# Changing a minibinder against a YhcH/YjgK/YiaL family protein

The target is a YhcH/YjgK/YiaL family protein from a Flavobacteriaceae bacterium.

Target sequence: MIIDTLENSDLYVTLHPNFKKAFDYLKNTNFAILPSGRQEIEGDVIFAMVNKYDTNTPDVVQLEAHKKYIDVQYVYSGSETLGFLPLTKQTPSQAYDTENDFQLFEEKYDELTFKKGMFSILYPNDIHAPGLIDKTSEAVLKIVVKVLI

Starting binder sequence: MDENHKLLLKLFETVPEGTTLSELADKFIAKYPDEFEEMKRAYGASSDEKALSYVMYGNPQLFRQYPYLKRKREQ

Structures and outcomes alike are computed, not measured: each effect reported here rests on an interface score taken from a structure prediction model.

## Step 1: Phe63Pro

Q: The starting binder is the first reference. Its residue 63 is a Phe in helix 5, the last helix. No reliable placement on the target is predicted for this binder, so the contacts of Phe63 are unknown. What happens when Phe63 becomes Pro?

A: The variant ranks worse, and the reference stays as it is. Pro63 has no reliable placement either, so no contact explains the result. One possible reason is that proline, which fits poorly inside a helix, disturbs helix 5, while the aromatic ring is lost as well.

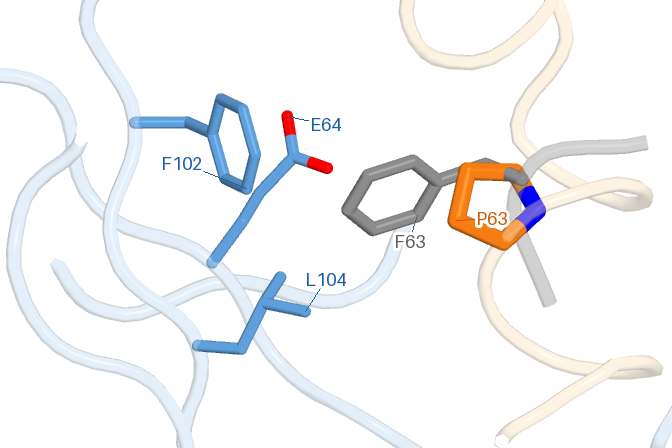
Close-up of Phe63Pro, with the old side chain in gray, the new one in orange and target residues Glu64, Phe102 and Leu104 in blue. Throughout, dashed lines are the polar contacts of just the one model drawn; the text counts only contacts that most of the models share.

## Step 2: Gly44Gln

Q: Gly44 sits in the loop between helices 3 and 4. It has no side chain, and its position against the target is still not reliably predicted. What does Gln bring here?

A: This change is predicted to be strongly advantageous, and the binder carrying Gln44 becomes the reference. A confident interface now appears. Gln44 lies against the target's Arg38 and hydrogen-bonds both to its side chain and, through the Gln side chain, to its backbone. The likely reason is that a polar side chain can make hydrogen bonds that glycine, with none, cannot.

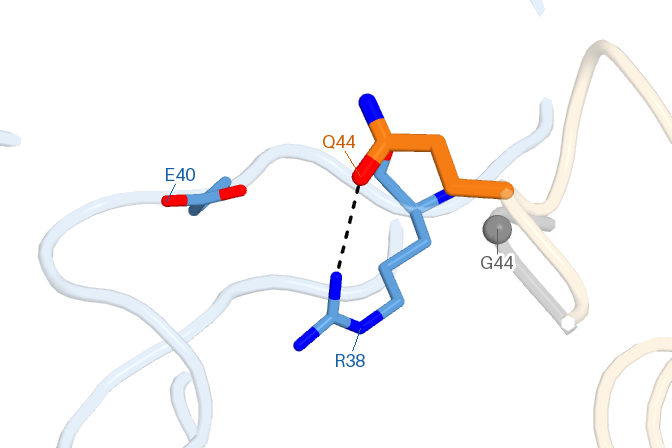
Close-up of Gly44Gln, with target residues Arg38 and Glu40.

## Step 3: Lys50Gln and Gln61Tyr

Q: Two changes arrive together. In helix 4, the side chain of Lys50 hydrogen-bonds to the backbone of the target's Glu99, and it becomes Gln. In helix 5, Gln61 rests against the target's Asn56, and it becomes Tyr. Does the pair help?

A: The pair comes out behind in the prediction, and the reference is kept. Gln50 has only a marginal contact with Glu99, while Tyr61 still rests against Asn56. Elsewhere, binder residue Gln44 loses its hydrogen bond to the Arg38 side chain, Tyr54 leaves Arg38, and Tyr57 loses a hydrogen bond to the target's Asn100. Gln is shorter than Lys and uncharged, which may explain the lost bond at position 50, but the two changes cannot be judged separately.

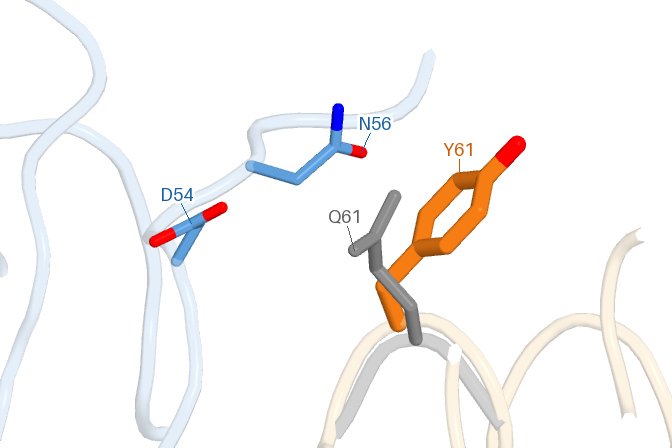
Close-up of Gln61Tyr, with target residues Asp54 and Asn56.

## Step 4: Gln44Glu

Q: Gln44 hydrogen-bonds to the side chain and backbone of the target's Arg38. Glu is nearly the same size but carries a negative charge. Is the charge useful?

A: The change is predicted to be tolerated, ranking about level with the reference, which stays in place. Glu44 forms a salt bridge with Arg38 but also sits near the target's Glu40, which has the same charge. Attraction to one and repulsion from the other may roughly cancel. Other contacts shift too: Tyr57 reaches the target's His66 but loses its bond to Asn100, and Tyr54 leaves Arg38.

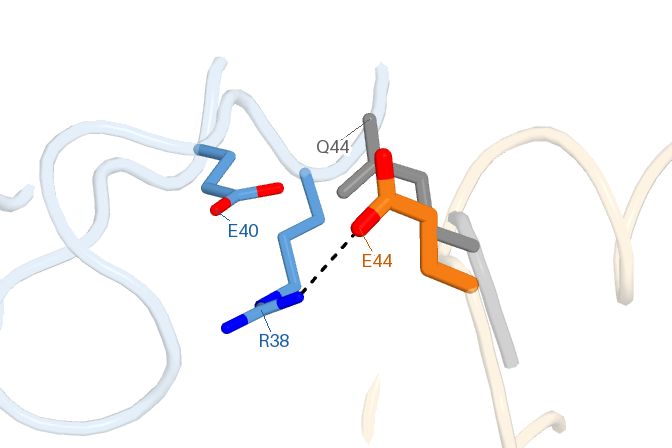
Close-up of Gln44Glu, with target residues Arg38 and Glu40.

## Step 5: Phe63Asp

Q: With a confident interface in hand, Phe63 can be seen against the target's Glu64, Phe102 and Leu104. What if it becomes Asp?

A: The variant is expected to be a much weaker binder, and the reference is unchanged. The confident placement disappears altogether, so no new contacts can be described. A small, negatively charged side chain is a poor substitute for an aromatic ring beside Phe102 and Leu104, and the target's Glu64 is negative as well.

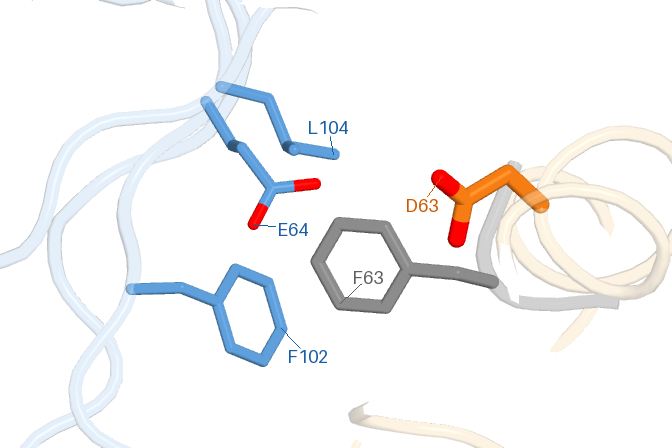
Close-up of Phe63Asp, the variant laid onto the earlier design's pose, with target residues Glu64, Phe102 and Leu104.

## Step 6: Leu21Thr and Tyr43Phe

Q: Leu21, in helix 2, has no steady contact with the target and becomes Thr. Tyr43, in helix 3, lies against the target's Ser36, Gly37 and Met49, and it becomes Phe, which keeps the ring but drops the hydroxyl. How does the pair fare?

A: It is predicted to be severely damaging, so the reference remains. Phe43 still lies against Gly37 and Met49 but no longer meets Ser36, and Gln44 loses its hydrogen bond to the Arg38 side chain. The missing hydroxyl may matter beside polar Ser36. Leu21Thr could also contribute, and this step cannot divide the blame.

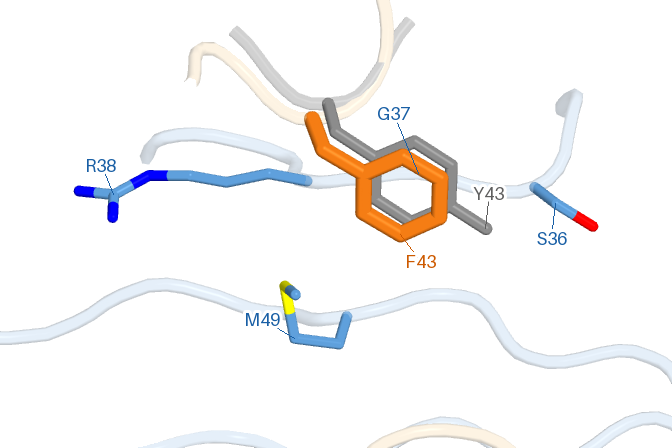
Close-up of Tyr43Phe, with target residues Ser36, Gly37, Arg38 and Met49.

## Step 7: Tyr43Leu

Q: Now Tyr43 changes alone, from the same contacts with the target's Ser36, Gly37 and Met49. Can Leu, greasy but without a ring, do the job?

A: The variant ranks far worse, and the reference holds. No confident placement survives. Leu lacks both the aromatic ring and the hydroxyl of Tyr, and losing either or both could be the cause.

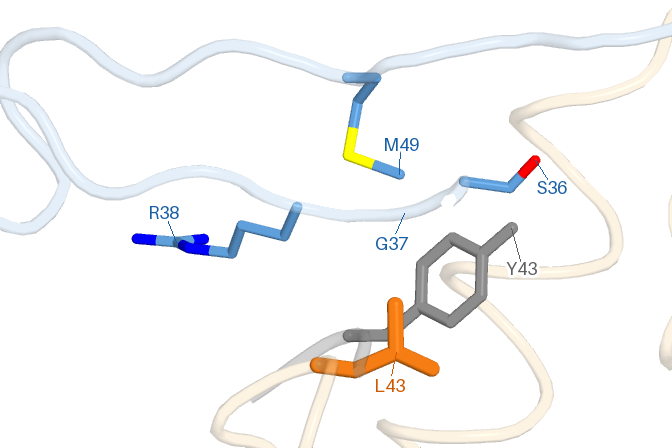
Close-up of Tyr43Leu, with target residues Ser36, Gly37, Arg38 and Met49.

## Step 8: Phe63Glu

Q: Phe63 again starts against the target's Glu64, Phe102 and Leu104. Glu is longer than Asp but has the same charge. Does the extra length rescue an acid here?

A: Glu63 is predicted to be damaging, though less drastically than Asp63, and the reference is retained. The interface persists, but Glu63 sits close to the target's Glu64, and the contacts with Phe102 and Leu104 are gone. Like charges side by side offer a plausible reason. Nearby, Tyr57 turns from the target's Asn100 to His66, and Tyr54 leaves Arg38.

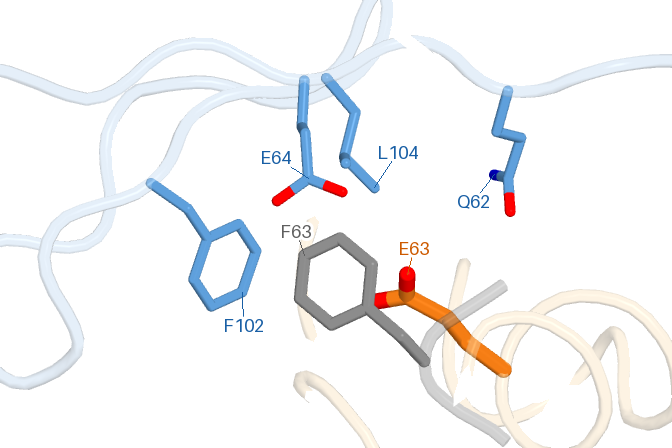
Close-up of Phe63Glu, with target residues Gln62, Glu64, Phe102 and Leu104.

## Step 9: Met1Leu

Q: Met1, in the loop at the start of the binder, only grazes the target's Asp54. What does Leu do there?

A: The prediction puts the two about level, and the reference stays with Met1. Leu1 settles against the target's Ser36, the neighboring Asp2 comes to rest on Lys52, and Pro67 on Gln62. Met and Leu are both nonpolar and similar in size, which fits so small an effect.

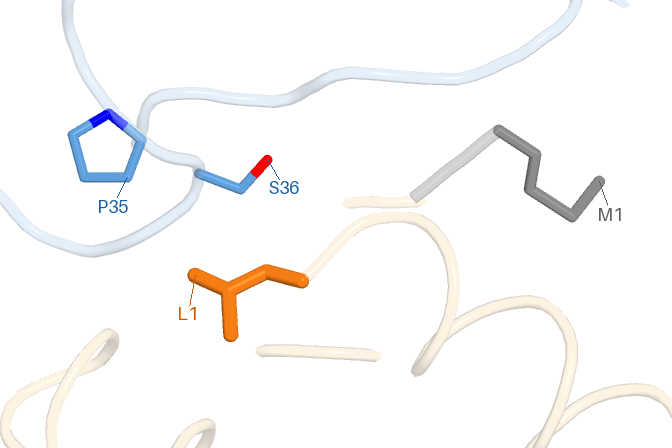
Close-up of Met1Leu, the old binder laid onto the new pose, with target residues Pro35 and Ser36.

## Step 10: Arg41Ala and Gly58Ser

Q: Arg41, in helix 3, has no steady contact with the target and becomes Ala. Gly58, at the end of helix 4, has only slight contact with the target's Asn51 and Tyr53, and it becomes Ser. What does the pair do?

A: The pair comes out far ahead in the prediction, and both changes are carried into the new reference. Ala41 still touches nothing steadily. Ser58 lies against the target's Met49 and hydrogen-bonds to Asn51 through both its backbone and its side chain. Asp2 now meets the target's Ser36, and Asn59 bonds to the backbone of Lys52, while Gln44 gives up its bond to the Arg38 backbone and Tyr57 its bond to Asn100. Serine's hydroxyl, absent in glycine, may help, but the gain belongs to the pair.

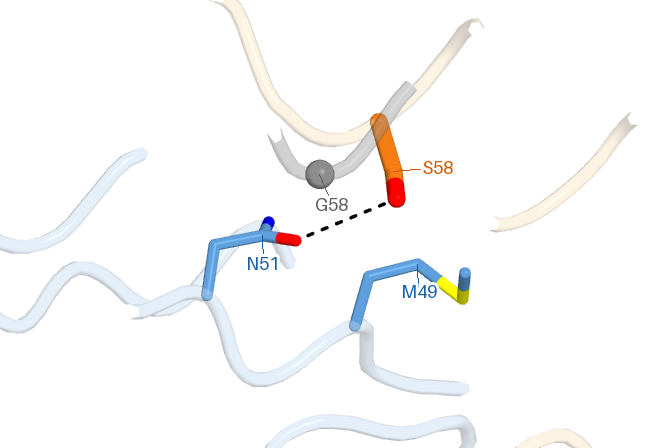
Close-up of Gly58Ser, with target residues Met49 and Asn51.

## Step 11: Tyr54Leu and Phe63His

Q: In the new reference, Tyr54 of helix 4 lies against the target's Arg38 and Met49, and it becomes Leu. Phe63, now resting on the target's Leu104, becomes His. Do these swaps work together?

A: The double variant ranks worse, leaving the reference as it was. Leu54 has no steady contact with the target, and His63 merely grazes Glu64. Asp2 also loses Ser36, although Lys50 gains bonds to the target's Glu99 backbone and to Asn100. His keeps an aromatic ring but is more polar than Phe, which may suit Leu104 poorly. How much each change costs remains open.

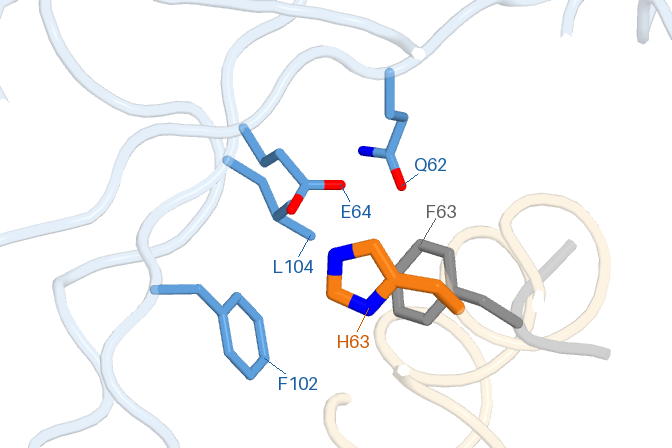
Close-up of Phe63His, with target residues Gln62, Glu64, Phe102 and Leu104.

## Step 12: His5Gln

Q: His5, in helix 1, has slight contact with the target's Ser36. Could Gln find a better partner?

A: Gln5 does find one, yet the variant is expected to be a weaker binder, and the reference is not replaced. The Gln5 side chain hydrogen-bonds to the backbone of the target's Lys52, but Asp2 loses its hold on Ser36, and Tyr43 leaves Ser36 too. The new bond may not repay those losses nearby.

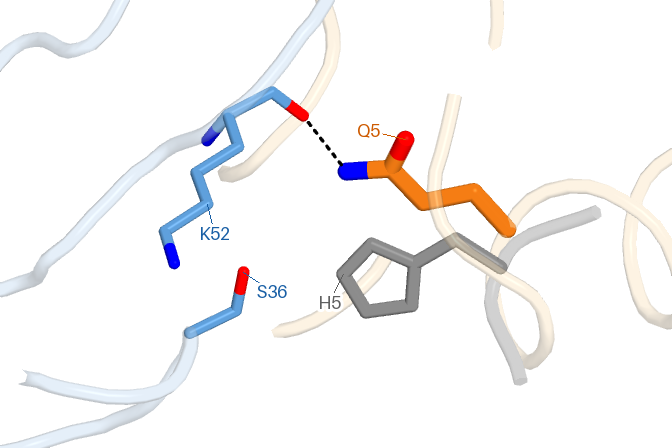
Close-up of His5Gln, with target residues Ser36 and Lys52.

## Step 13: Asn4Pro

Q: Asn4, in helix 1, has no steady contact with the target. Does it matter if it becomes Pro?

A: It does: the change is predicted to be damaging, and the reference continues. Pro4 touches nothing steadily either, but the whole pose shifts. Asp2 loses all its contacts with the target's Ser36, while Glu3 bonds to Ser36 and rests on Lys52, and His5 bonds to the Lys52 backbone. Proline's rigidity may reshape the start of the binder, an indirect effect.

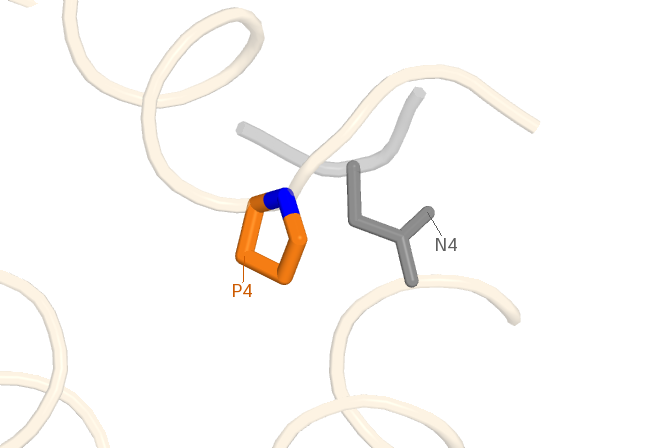
Close-up of Asn4Pro, with no target residue close enough to be drawn.

## Step 14: Phe63Met

Q: Phe63 rests on the target's Leu104. Met is also nonpolar and of similar bulk, but has no ring. Is greasiness enough?

A: Apparently not: Met63 ranks far worse, and the reference keeps Phe63. Met63 lies against the target's Phe102 instead of Leu104. Asp2 and Tyr43 both lose Ser36, while Gln44 and Lys50 gain bonds to the target's backbone. The absence of an aromatic ring is a likely factor.

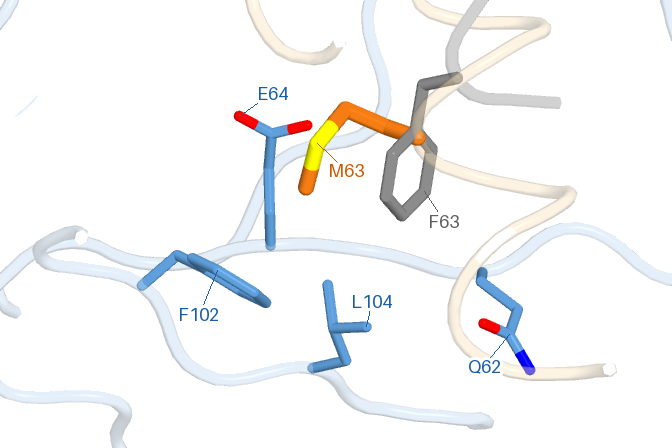
Close-up of Phe63Met, with target residues Gln62, Glu64, Phe102 and Leu104.

## Step 15: Ala42Glu and Ser58Tyr

Q: Ala42, in helix 3, shares a backbone-to-backbone hydrogen bond with the target's Arg38, and it becomes Glu. Ser58, which lies against Met49 and bonds twice to Asn51, becomes Tyr. What follows?

A: The pair is predicted to be highly damaging, so the reference stands. Glu42 keeps the backbone bond. Tyr58 lies against the target's Met49 and Lys146 but loses both bonds to Asn51. Tyr is much bulkier than Ser and may not fit where Ser58 sat, though Ala42Glu could share the cost.

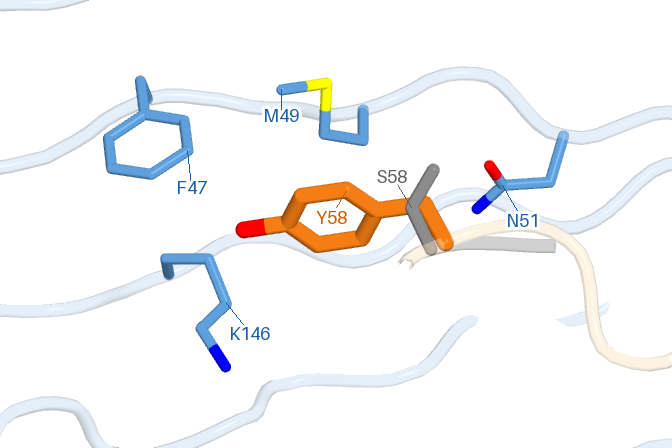
Close-up of Ser58Tyr, with target residues Phe47, Met49, Asn51 and Lys146.

## Step 16: Asp2Glu

Q: Asp2, in the opening loop, lies against the target's Ser36 and hydrogen-bonds to both its side chain and its backbone. Glu has the same charge and a slightly longer side chain. Is it interchangeable?

A: Not in this prediction, where Glu2 comes out behind and the reference keeps Asp2. Glu2 rests on the target's Lys52 and no longer meets Ser36, which Met1 now touches instead. Tyr43 loses Ser36 and Ser58 loses Met49. Since the charge is unchanged, the added length is the probable cause.

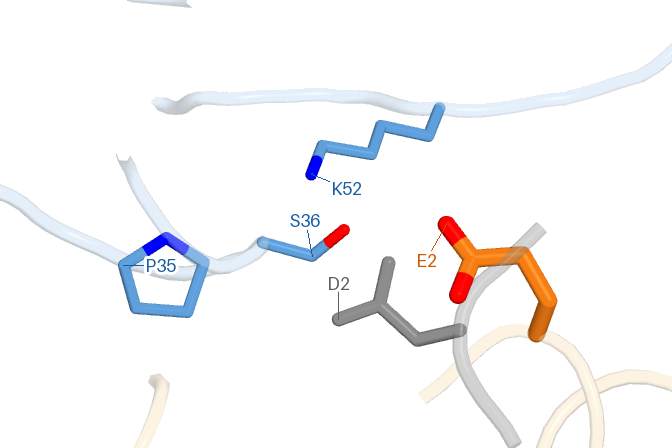
Close-up of Asp2Glu, with target residues Pro35, Ser36 and Lys52.

## Step 17: Asn4Gln and Ser58Gly

Q: Asn4, still without steady contact with the target, becomes Gln. Ser58, with its contacts to Met49 and Asn51, returns to Gly. What does the combination do?

A: It is expected to be a far weaker binder, and the reference is kept. Gln4 makes no steady contact. Gly58 has only slight contact with the target's Asn51 and Tyr53, and Asp2 loses Ser36. Losing the serine side chain is a reasonable explanation, but Asn4Gln is not ruled out as a contributor.

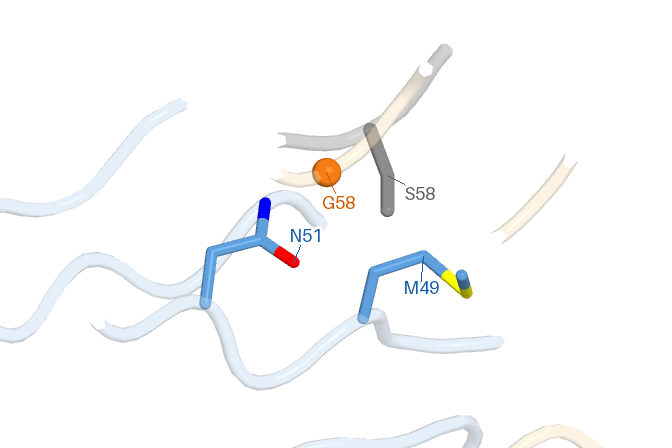
Close-up of Ser58Gly, with target residues Met49 and Asn51.

## Step 18: Pro60Tyr

Q: Pro60, at the start of helix 5, lies against the target's Tyr53, Pro130 and Gly131. Could a larger aromatic residue grip more?

A: Tyr60 does touch more, yet it ranks far worse, and the reference is unchanged. It keeps all three neighbors and adds contact and a hydrogen bond with the target's Lys142. Asp2 and Tyr43, however, lose Ser36. The local contacts do not explain the drop; losing proline's rigidity is one possibility.

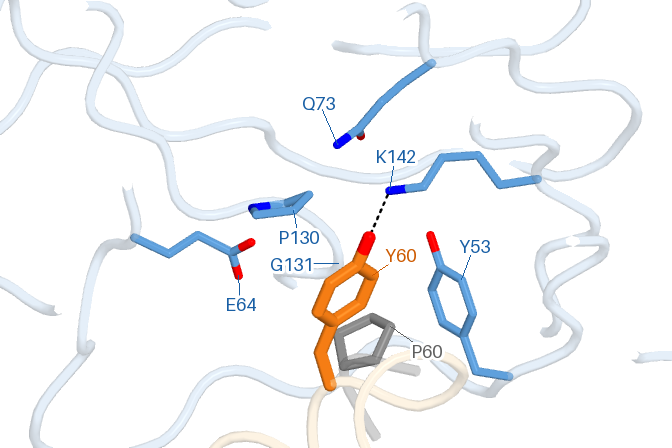
Close-up of Pro60Tyr, with target residues Tyr53, Glu64, Gln73, Pro130, Gly131 and Lys142.

## The overall best

The overall best is the starting binder with Gly44Gln, Arg41Ala and Gly58Ser, and it ranks far better than the start.

Final binder sequence: MDENHKLLLKLFETVPEGTTLSELADKFIAKYPDEFEEMKAAYQASSDEKALSYVMYSNPQLFRQYPYLKRKREQ

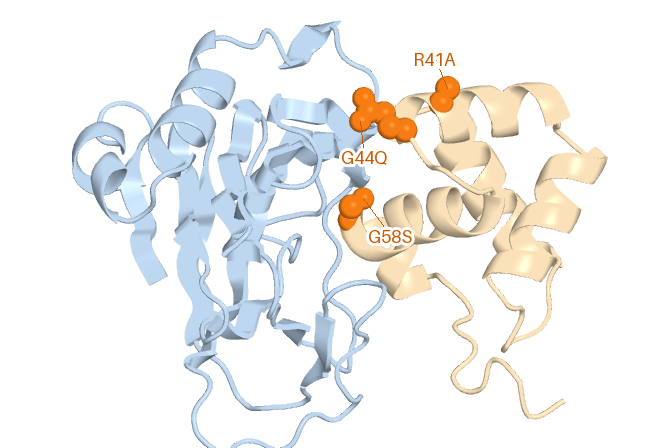
The whole final complex, with the target in pale blue, the binder in pale orange and the side chains that differ from the start as orange spheres.

## What this target wants from a binder

The predictions favor a polar side chain at binder position 44, facing the target's Arg38. Gln and Glu rank about level there, and both do far better than Gly. Position 63 favors Phe beside the target's Phe102 and Leu104. Acids rank worse, as does ring-free Met, and His also falls behind, though only alongside another change.

Position 43 favors Tyr against Ser36, Gly37 and Met49. Leu is clearly disfavored, while the case against Phe is clouded by a companion change. Position 60 favors Pro, and extra contacts from Tyr do not make up for its loss. Position 2 favors Asp, whose length appears to suit Ser36 better than that of Glu.

At position 58, a small side chain with a hydroxyl looks best near Met49 and Asn51. Gly and Tyr both fare worse there, but every test of this position came with a second change, so the lesson is probable rather than settled. The same caution covers keeping Lys50 and Tyr54.

Some positions matter without touching the target steadily: Pro at position 4 is disfavored, perhaps because it shifts the pose. Position 1, by contrast, accepts Met or Leu. The general warning is to avoid acids near the target's Glu64, and not to judge a change by its new contacts alone, since a gain in one place can accompany losses in another. Whether any of these designs really binds remains unknown.